# Reading a nanobody interface with FliT

The starting design is a 115-residue nanobody (VHH) directed at the flagellar protein FliT from Cohnella candidum. It has no convincingly modelled position on its target. All structures and binding effects here are computed, not measured.

Target sequence: MIRSDVSVHDAFRRMIETSEAILELDLEEEEDAERLGALQARQVALRVHIERAWSSAYRNDPEIHALTEKAYESERQVNDRLKAARQMFSNHLSKIQVGSRMKNAYHHEYSQAEGYFFDRKK

Starting nanobody: QVQLVESGGALVQPGGSLRLSCAASGFTSDFRRARWYRQAPGKEREWVAGMNIVTGSTSYEDSVKGRFTISRDDARNTVYLQMNSLKPEDTAVYYCNVKSGSSYWGQGTQVTVSS

Modelled complex:
Amino acid sequence: MIRSDVSVHDAFRRMIETSEAILELDLEEEEDAERLGALQARQVALRVHIERAWSSAYRNDPEIHALTEKAYESERQVNDRLKAARQMFSNHLSKIQVGSRMKNAYHHEYSQAEGYFFDRKK
Amino acid sequence: QVQLVESGGALVQPGGSLRLSCAASGFTSDFRRARWYRQAPGKEREWVAGMNIVTGSTSYEDSVKGRFTISRDDARNTVYLQMNSLKPEDTAVYYCNVKSGSSYWGQGTQVTVSS
């Protein structure tokens, strides 16, 4: 749960930091594959917080524009990385020596993260 | 033959700075990632900072964000942890951990922050 006194600006900064933490992971390591789930849950919580605290005044805030663009780019990199990992798992279906870690990463990524941030543009 | 040697730990006053080094030798391939961990007396070892060499991304434990910076010198095969605005709760033995095929640990360097 994200504290209610976290600003929208800080929530975006934490989104970017969380994406960087995901990109630091080595998804072939079991401990890192488990951390992926917790980091994705943090991203969901941050998105919920931003949606609840959002107002139309932020549309003209240049700092929010810059943070949103950086958050978008970071999430795109995360999605590309996780999509590549998912494709690698599909290509190695008969060789599952690391598959349980990769399968867990694919399962979490597929159910939680794909494209969510930019769909909030309703 | 593979060795990691941490150095730079010292006694420092609160608000001070230290730079830890982790010198790597005996490796035949590049690091995939490097991390710093710490362990205070009577506590579990905790992750502090990490760097993924492949993606270039860095990441930090919440209590050290904005104060600590992980970096690397490829020419010297050395990983650093710059620690600024040190607090008594940063007191711990700091361990370097790198992965190059296998995962390797150093022996640790003591950091003590005391007034």
């Amino acid at each position: 749960m994200i504290r209610s006194d976290v600003s929208v600006h800080d929530a975006f900064r934490r989104m970017i930091e969380t994406s960087e933490a995901i990109l630091e992971l080595d998804l072939e390591e079991e401990e890192d594959a488990e951390r992926l789930g917790a980091l994705q849950a943090r991203q969901v919580a941050l998105r919920v917080h931003i949606e609840r605290a959002w107002s139309s005044a932020y549309r003209n805030d240049p700092e929010i524009h810059a943070l949103t663009e950086k958050a978008y780019e970071s999430e795109r990199q995360v999605n590309d990385r996780l999509k590549a990992a998912r494709q690698m798992f599909s290509n190695h279906l008969s060789k599952i020596q690391v598959g349980s870690r990769m399968k867990n990463a694919y399962h979490h990524e597929y159910s939680q993260a794909e494209g969510y941030f930019f769909d909030r543009k309703k | 033959q593979v060795q990691l040697v941490e150095s730079g730990g010292a006694l420092v006053q609160p608000g001070g700075s230290l730079r830890l080094s982790c010198a790597a030798s005996g490796f035949t391939s590049d690091f995939r990632r490097a991390r710093w961990y710490r362990q205070a007396p009577g506590k579990e070892r905790e992750w502090v900072a990490g760097m993924n060499i492949v993606t270039g991304s860095t990441s930090y434990e919440d209590s050290v964000k904005g104060r600590f910076t992980i970096s690397r010198d490829d020419a010297r095969n050395t990983v650093y942890l710059q620690m600024n605005s040190l607090k008594p709760e940063d007191t711990a033995v700091y361990y370097c951990n790198v992965k190059s095929g296998s995962s390797y640990w150093g022996q640790g360097t003591q950091v003590t922050v005391s007034s």

Numbering runs sequentially along each chain, not by an antibody scheme. Mutations are always in the nanobody, and each mutant is built on and compared with the reference, the best design so far.

## Mutant 1

Q: Does Met51→Tyr/Ser57→His/Ser59→Trp make the nanobody a weaker binder of FliT?

A: Yes, it is predicted to be weaker. All three CDR2 positions take on aromatic rings, but neither design docks reliably, so no contacts explain the loss.

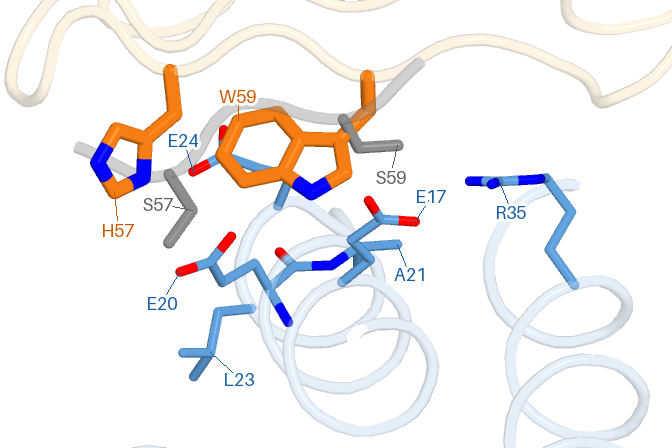
Ser59→Trp and Ser57→His near target Glu17, Glu20, Ala21, Leu23, Glu24 and Arg35, with old side chains gray, new ones orange and target residues blue. The close-ups each come from a single predicted structure, whose polar contacts are dashed; the description keeps to bonds found in a majority of the models.

## Mutant 2

Q: What does Ser57→Ala/Thr58→Ile do to target engagement?

A: Probably stronger engagement, and this becomes the reference. A defined pose appears, with CDR2 against a FliT helix. Ala57 rests on target Leu23 and Glu24, while Ile58 grazes Glu20. Replacing hydroxyl-bearing side chains with nonpolar ones may suit the hydrocarbon parts of this surface, though neither mutation can be credited alone.

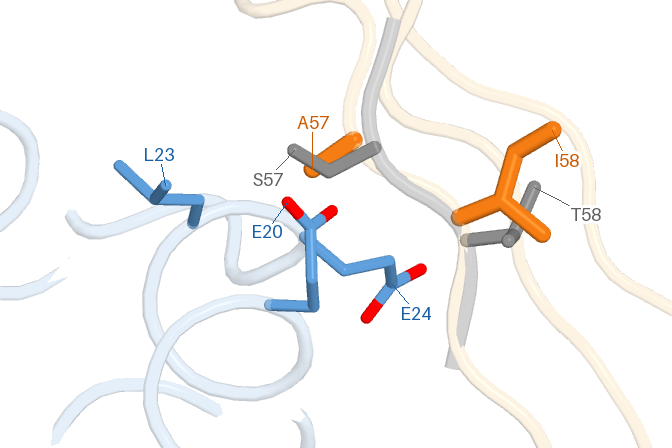
Ser57→Ala and Thr58→Ile beside target Glu20, Leu23 and Glu24.

## Mutant 3

Q: What's the binding outcome of Arg35→Tyr/Gly50→Met/Thr55→Gln?

A: A large predicted reduction, with no dependable pose. In the reference, CDR1's Arg35 forms salt bridges with target Glu24 and Asp32, despite lying near FliT's own Arg35. Tyrosine cannot supply that charge. In CDR2, Gly50 skims target Glu24, and Thr55 hydrogen-bonds to the Leu23 backbone and leans on Arg81. Longer side chains may not fit at either spot.

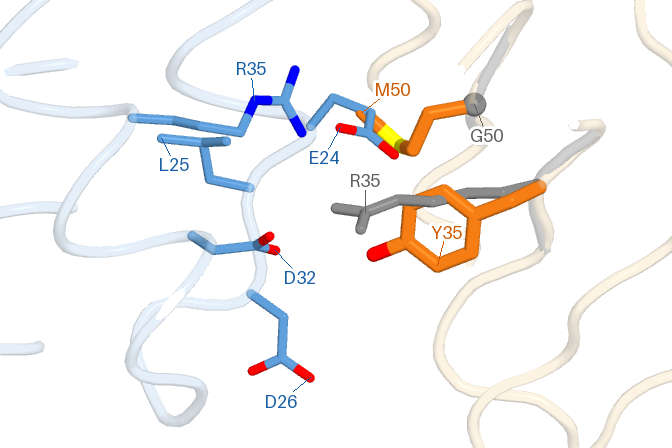
Arg35→Tyr and Gly50→Met, overlaid on the reference pose, with target Glu24, Leu25, Asp26, Asp32 and Arg35.

## Mutant 4

Q: Does Ile58→Val/Ser59→Asn improve binding?

A: No, predicted binding is worse. Val58 still grazes target Glu20, and Asn59 lies against Ala21 and Glu24 as serine did. The nanobody's Arg35 even gains a salt bridge to target Glu29, and its Lys65 is no longer close to the like charge of target Arg42. These contacts do not explain the decline.

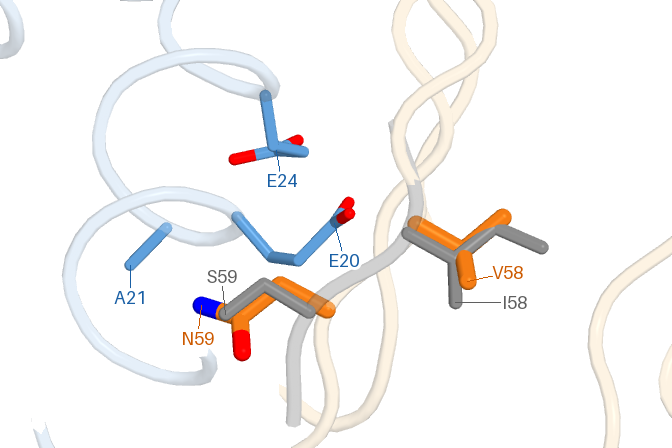
Ser59→Asn and Ile58→Val beside target Glu20, Ala21 and Glu24.

## Mutant 5

Q: Does Arg33→Phe/Gly56→Lys improve binding, or is it a liability?

A: It improves predicted binding and becomes the reference. CDR1's Arg33 gives up salt bridges to Asp26 and Glu29 in a FliT loop, and Phe33 packs against Asp26 instead. Lys56 in CDR2, like the glycine before it, makes no lasting contact.

Ala57 now also reaches target Glu20, while Asn52 loses a hydrogen bond to the target Leu25 backbone and Thr55 leaves target Arg81. Ring packing may suffice at 33, with Lys56 preserving the net charge, but their effects are not separated.

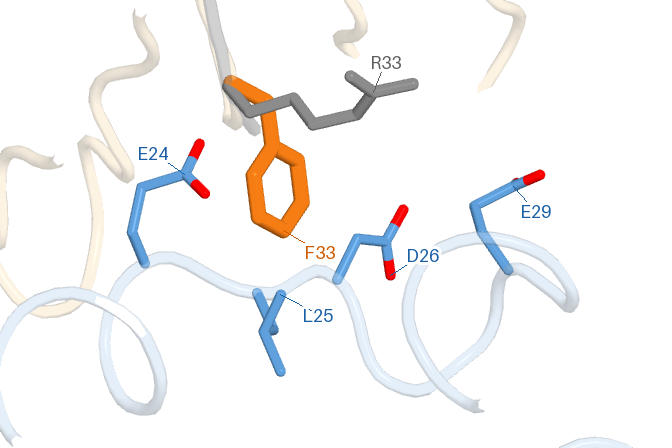
Arg33→Phe near target Glu24, Leu25, Asp26 and Glu29.

## Mutant 6

Q: Does Phe33→Lys/Asn52→Glu weaken binding?

A: Yes, it is predicted to be far weaker, with no settled pose. Phe33's packing on target Asp26 goes, as does the role of CDR2's Asn52, which hydrogen-bonds to the target Leu23 backbone and rests on Glu24. Glutamate lacks the amide's hydrogen-bond donor and would put negative charge beside an acid.

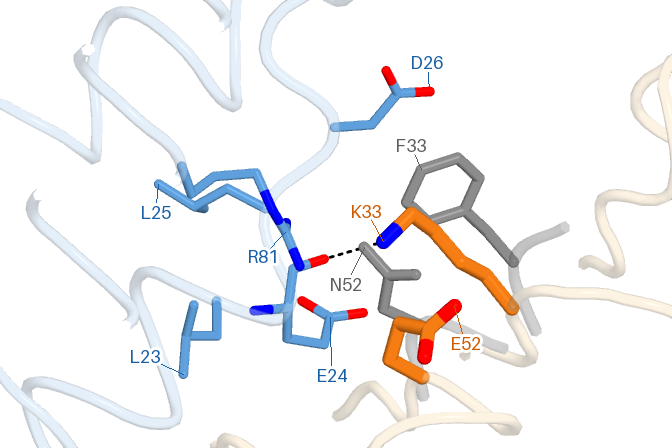
Phe33→Lys and Asn52→Glu with target Leu23, Glu24, Leu25, Asp26 and Arg81.

## Mutant 7

Q: What should we expect from Arg35→Lys/Asn52→Glu/Ser59→Asn?

A: Probably much weaker engagement, and the docking becomes uncertain. The nanobody's Arg35 hydrogen-bonds to the target Glu24 backbone as well as pairing with Glu24 and Asp32. Lysine keeps the charge but lacks arginine's broad array of donors. Still, Asn52 and Ser59, both packed on target Glu24, change too, so lysine may not be responsible.

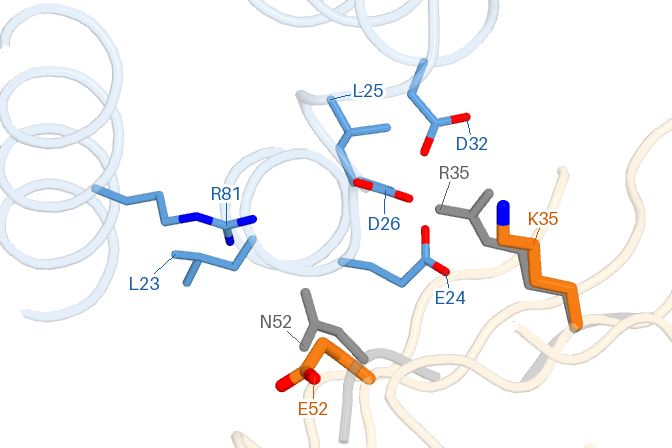
Arg35→Lys and Asn52→Glu, overlaid on the reference pose, with target Leu23, Glu24, Leu25, Asp26, Asp32 and Arg81.

## Mutant 8

Q: What's the binding outcome of Asp30→Pro/Ser102→Asp?

A: No meaningful predicted shift, so the reference stays. Neither position 30 in CDR1 nor 102 in CDR3 holds a contact with FliT, before or after. Elsewhere, the Ile58 backbone gains a hydrogen bond to target Glu20, while framework Asp62 loses its salt bridge to target Arg42. These changes may offset each other.

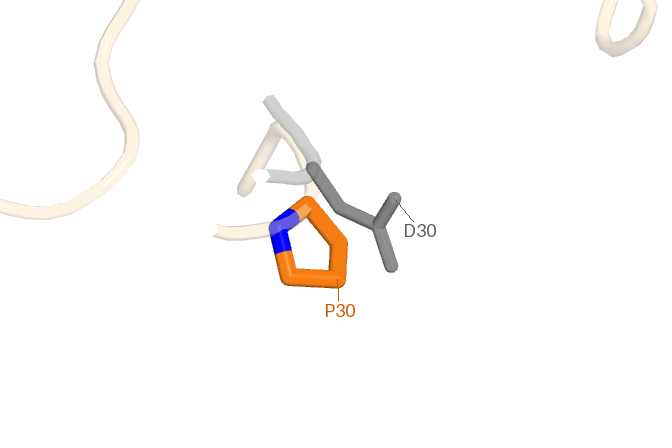
Asp30→Pro, with no target residue close enough to draw.

## Mutant 9

Q: Does Asn52→Asp/Lys99→Asn improve binding?

A: No, predicted binding is far worse, and no clear pose remains. Aspartate has asparagine's shape but cannot donate a side-chain hydrogen bond to the target Leu23 backbone. In CDR3, neutral asparagine cannot replace Lys99's salt bridges to target Asp26 and Glu29. Both mutations make the nanobody more negative, plausibly a poor match for this acidic patch.

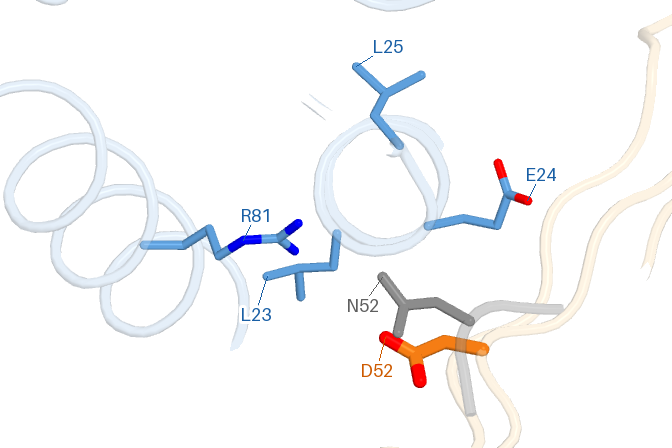
Asn52→Asp, overlaid on the reference pose, with target Leu23, Glu24, Leu25 and Arg81.

## Mutant 10

Q: Is Arg35→Ile/Asn52→Tyr an improvement or a liability?

A: It is a major predicted liability, leaving the placement unresolved. Isoleucine offers no charge to target Glu24 and Asp32. Tyrosine is probably too long to reproduce Asn52's bond to the target Leu23 backbone. Either loss could be enough.

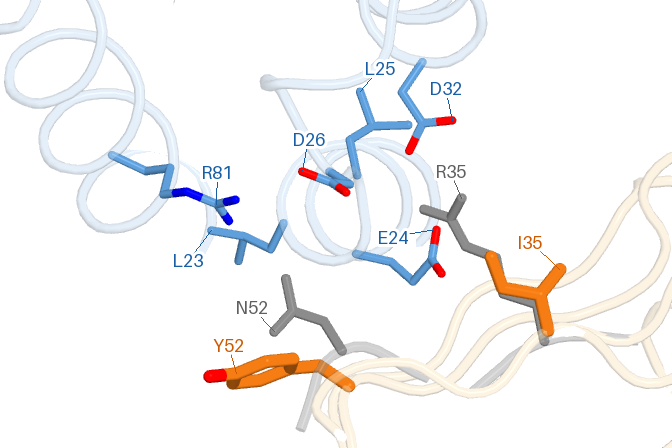
Asn52→Tyr and Arg35→Ile, overlaid on the reference pose, with target Leu23, Glu24, Leu25, Asp26, Asp32 and Arg81.

## Mutant 11

Q: Does Phe33→Leu/Asn52→Gln/Ala57→Val make this a weaker binder?

A: Yes, far weaker in the model, with no reliable docking. Each swap looks conservative. Yet leucine lacks the flat ring that lies on target Asp26, glutamine extends the amide that meets the Leu23 backbone, and valine adds branches where Ala57 nestles against Glu20, Leu23 and Glu24. Shape may matter as much as chemical class.

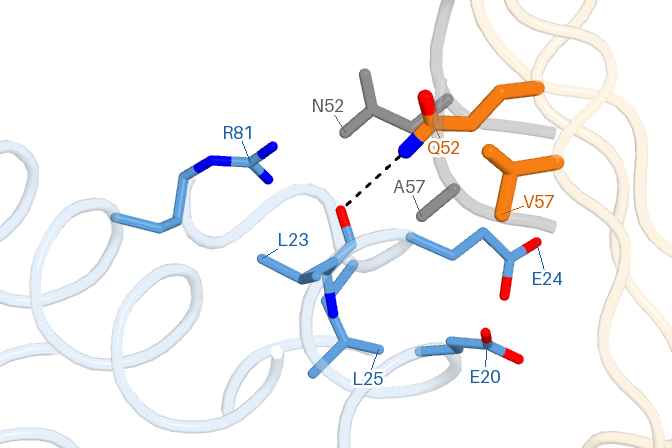
Asn52→Gln and Ala57→Val with target Glu20, Leu23, Glu24, Leu25 and Arg81.

## Mutant 12

Q: What follows from Gly50→Lys/Thr55→Trp/Ser59→Leu?

A: Probably much weaker engagement, without a stable placement. Three small CDR2 residues grow: Gly50 beside target Glu24, Thr55 at the Leu23 backbone, and Ser59 against Ala21 and Glu24. Crowding and the loss of threonine's hydroxyl may outweigh any attraction between the new lysine and FliT's acids.

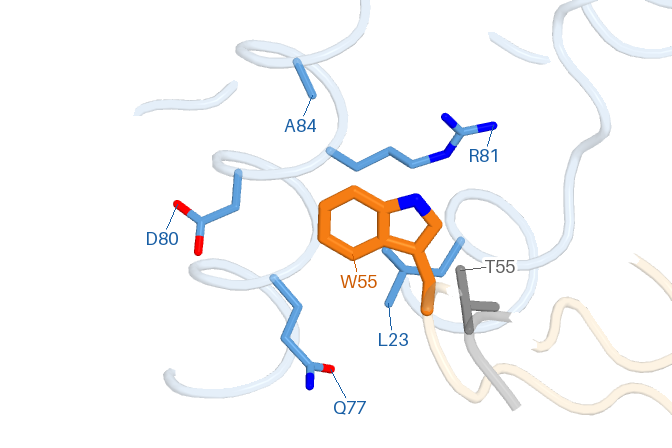
Thr55→Trp with target Leu23, Gln77, Asp80, Arg81 and Ala84.

## Mutant 13

Q: What's the binding outcome of Gly50→Asn/Ile58→Glu/Ser59→Thr?

A: A large predicted reduction, and the model cannot place the nanobody with confidence. Glu58 would bring an acid to where isoleucine brushes target Glu20. Asn50 and Thr59 add bulk near target Glu24. Repulsion and crowding are both plausible causes.

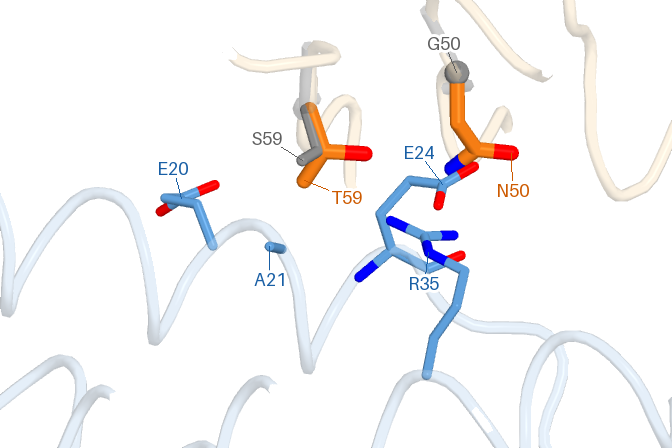
Ser59→Thr and Gly50→Asn, overlaid on the reference pose, with target Glu20, Ala21, Glu24 and Arg35.

## Mutant 14

Q: Does Phe33→Ile/Asn52→Val improve binding?

A: No, it is predicted to make binding far worse, with no defined pose. Isoleucine replaces the ring on target Asp26, and valine's side chain cannot hydrogen-bond to the target Leu23 backbone. Acidic, aromatic, longer amide and aliphatic replacements for Asn52 have all fared badly, suggesting a need for a short donor, though each came with other mutations.

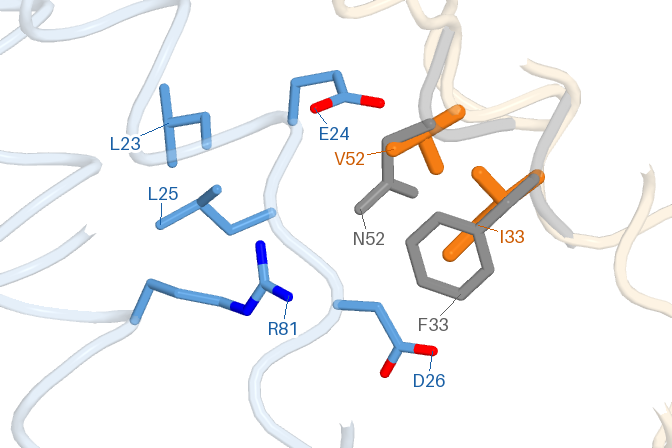
Asn52→Val and Phe33→Ile, overlaid on the reference pose, with target Leu23, Glu24, Leu25, Asp26 and Arg81.

## Mutant 15

Q: Does Ser59→Asn/Lys99→Tyr help binding, or is it a liability?

A: It is a severe predicted liability, and the pose dissolves. Asn59 kept serine's packing on target Ala21 and Glu24 in mutant 4, albeit in an earlier background. Suspicion therefore falls more on Tyr99, which cannot form lysine's salt bridges with target Asp26 and Glu29.

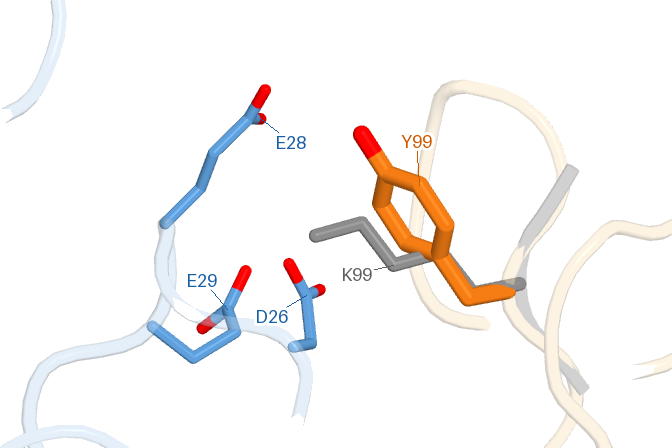
Lys99→Tyr, overlaid on the reference pose, with target Asp26, Glu28 and Glu29.

## Mutant 16

Q: Does Asp30→Pro/Ile53→Tyr/Gly101→Ser make this a weaker binder?

A: No, a stronger one by prediction, and it becomes the reference. None of these positions, one in each CDR, contacts FliT steadily before or after. Instead, the nanobody's Arg32 and Lys99 gain salt bridges to target Glu28, and Phe33 extends its packing to target Leu25.

The mutations may act by shaping the loops or by removing a negative charge. Pro30 brought no gain alongside Asp102 in mutant 8, so it cannot simply be given the credit.

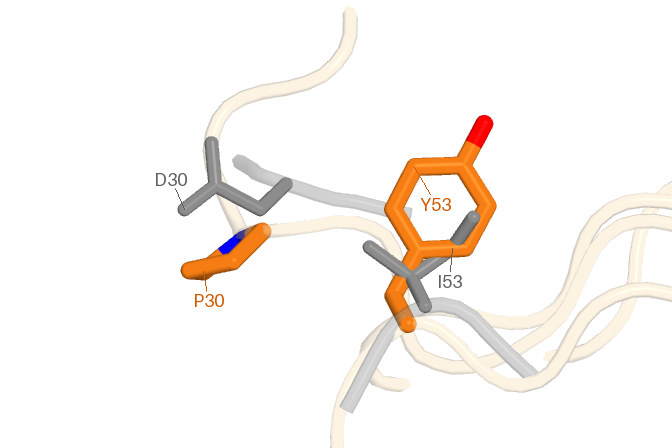
Asp30→Pro and Ile53→Tyr, with no target residue close enough to draw.

## Mutant 17

Q: What is the consequence of Phe33→Lys/Ala57→Ile for engagement?

A: Probably much weaker engagement, with no trustworthy pose. Lysine removes the ring lying on target Leu25 and Asp26. Positive charge alone is an unlikely culprit, since an earlier reference docked with Arg33. Isoleucine at 57, like valine before it, may overfill the space against target Glu20, Leu23 and Glu24.

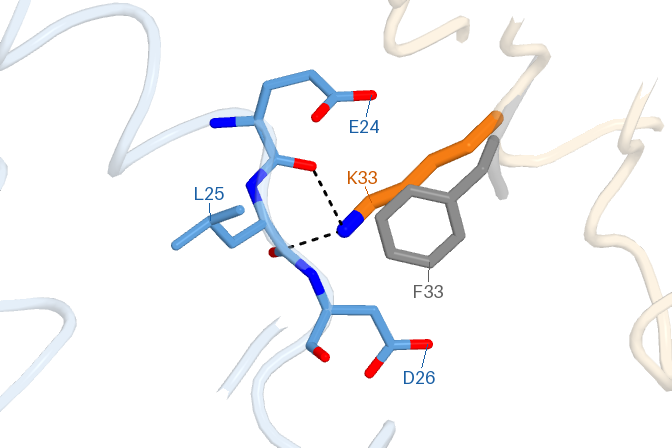
Phe33→Lys beside target Glu24, Leu25 and Asp26.

## Mutant 18

Q: What's the binding outcome of Ser59→Phe/Lys99→Ala?

A: A large predicted reduction, and the docking is lost. Alanine removes the charge with which Lys99 engages target Asp26, Glu28 and Glu29. Phenylalanine may also be too large for serine's place against target Ala21 and Glu24.

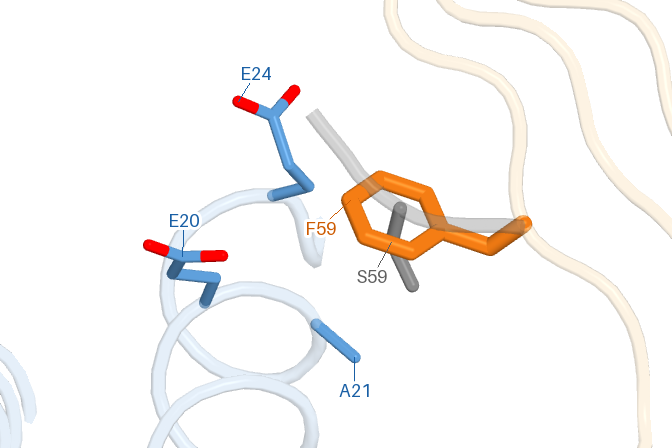
Ser59→Phe beside target Glu20, Ala21 and Glu24.

## What FliT wants from a binder

The best design is mutant 16, carrying Asp30→Pro/Arg33→Phe/Ile53→Tyr/Gly56→Lys/Ser57→Ala/Thr58→Ile/Gly101→Ser. It is predicted to bind far better than the start, with moderate confidence in the modelled interface.

Final nanobody: QVQLVESGGALVQPGGSLRLSCAASGFTSPFRFARWYRQAPGKEREWVAGMNYVTKAISYEDSVKGRFTISRDDARNTVYLQMNSLKPEDTAVYYCNVKSSSSYWGQGTQVTVSS

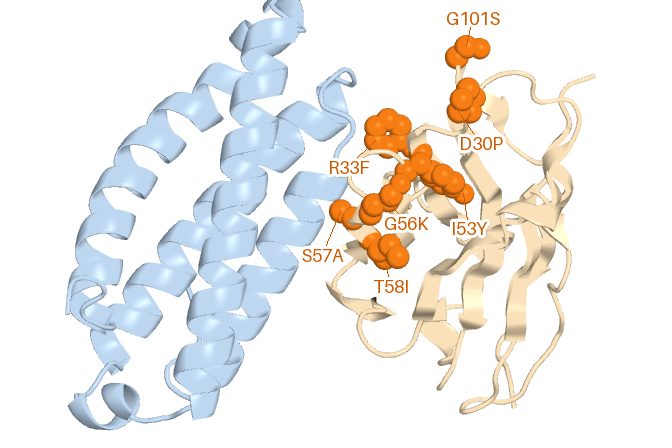
The whole final complex, with FliT pale blue, the nanobody pale orange and side chains that differ from the start as orange spheres.

The predictions favor positive charge facing FliT's acidic helix and loop. The nanobody's Arg35 pairs with target Glu24 and Asp32, its Lys99 with Asp26, Glu28 and Glu29, and its Arg32 with Glu28. Among these charges, an aromatic ring at 33 covers target Leu25 and Asp26. From the framework, Asp62 pairs with target Arg42 and Lys65 with Glu17, although Lys65 also lies near Arg42's like charge.

Along the helix, the predictions favor small CDR2 residues. Asn52 and Thr55 provide short polar side chains at the target Leu23 backbone, Ala57 and Ser59 fit closely against the stretch from Glu20 to Glu24, and position 50 stays glycine. Loop positions without direct contacts are also worth varying.

Since every mutant combines changes, the cautions for individual positions are inferences. The predictions argue against replacing Arg35, Asn52 or Lys99, trading Phe33 for lysine or an aliphatic residue, enlarging positions 50, 55, 57 or 59, and putting acids at 52 or 58, next to FliT's own.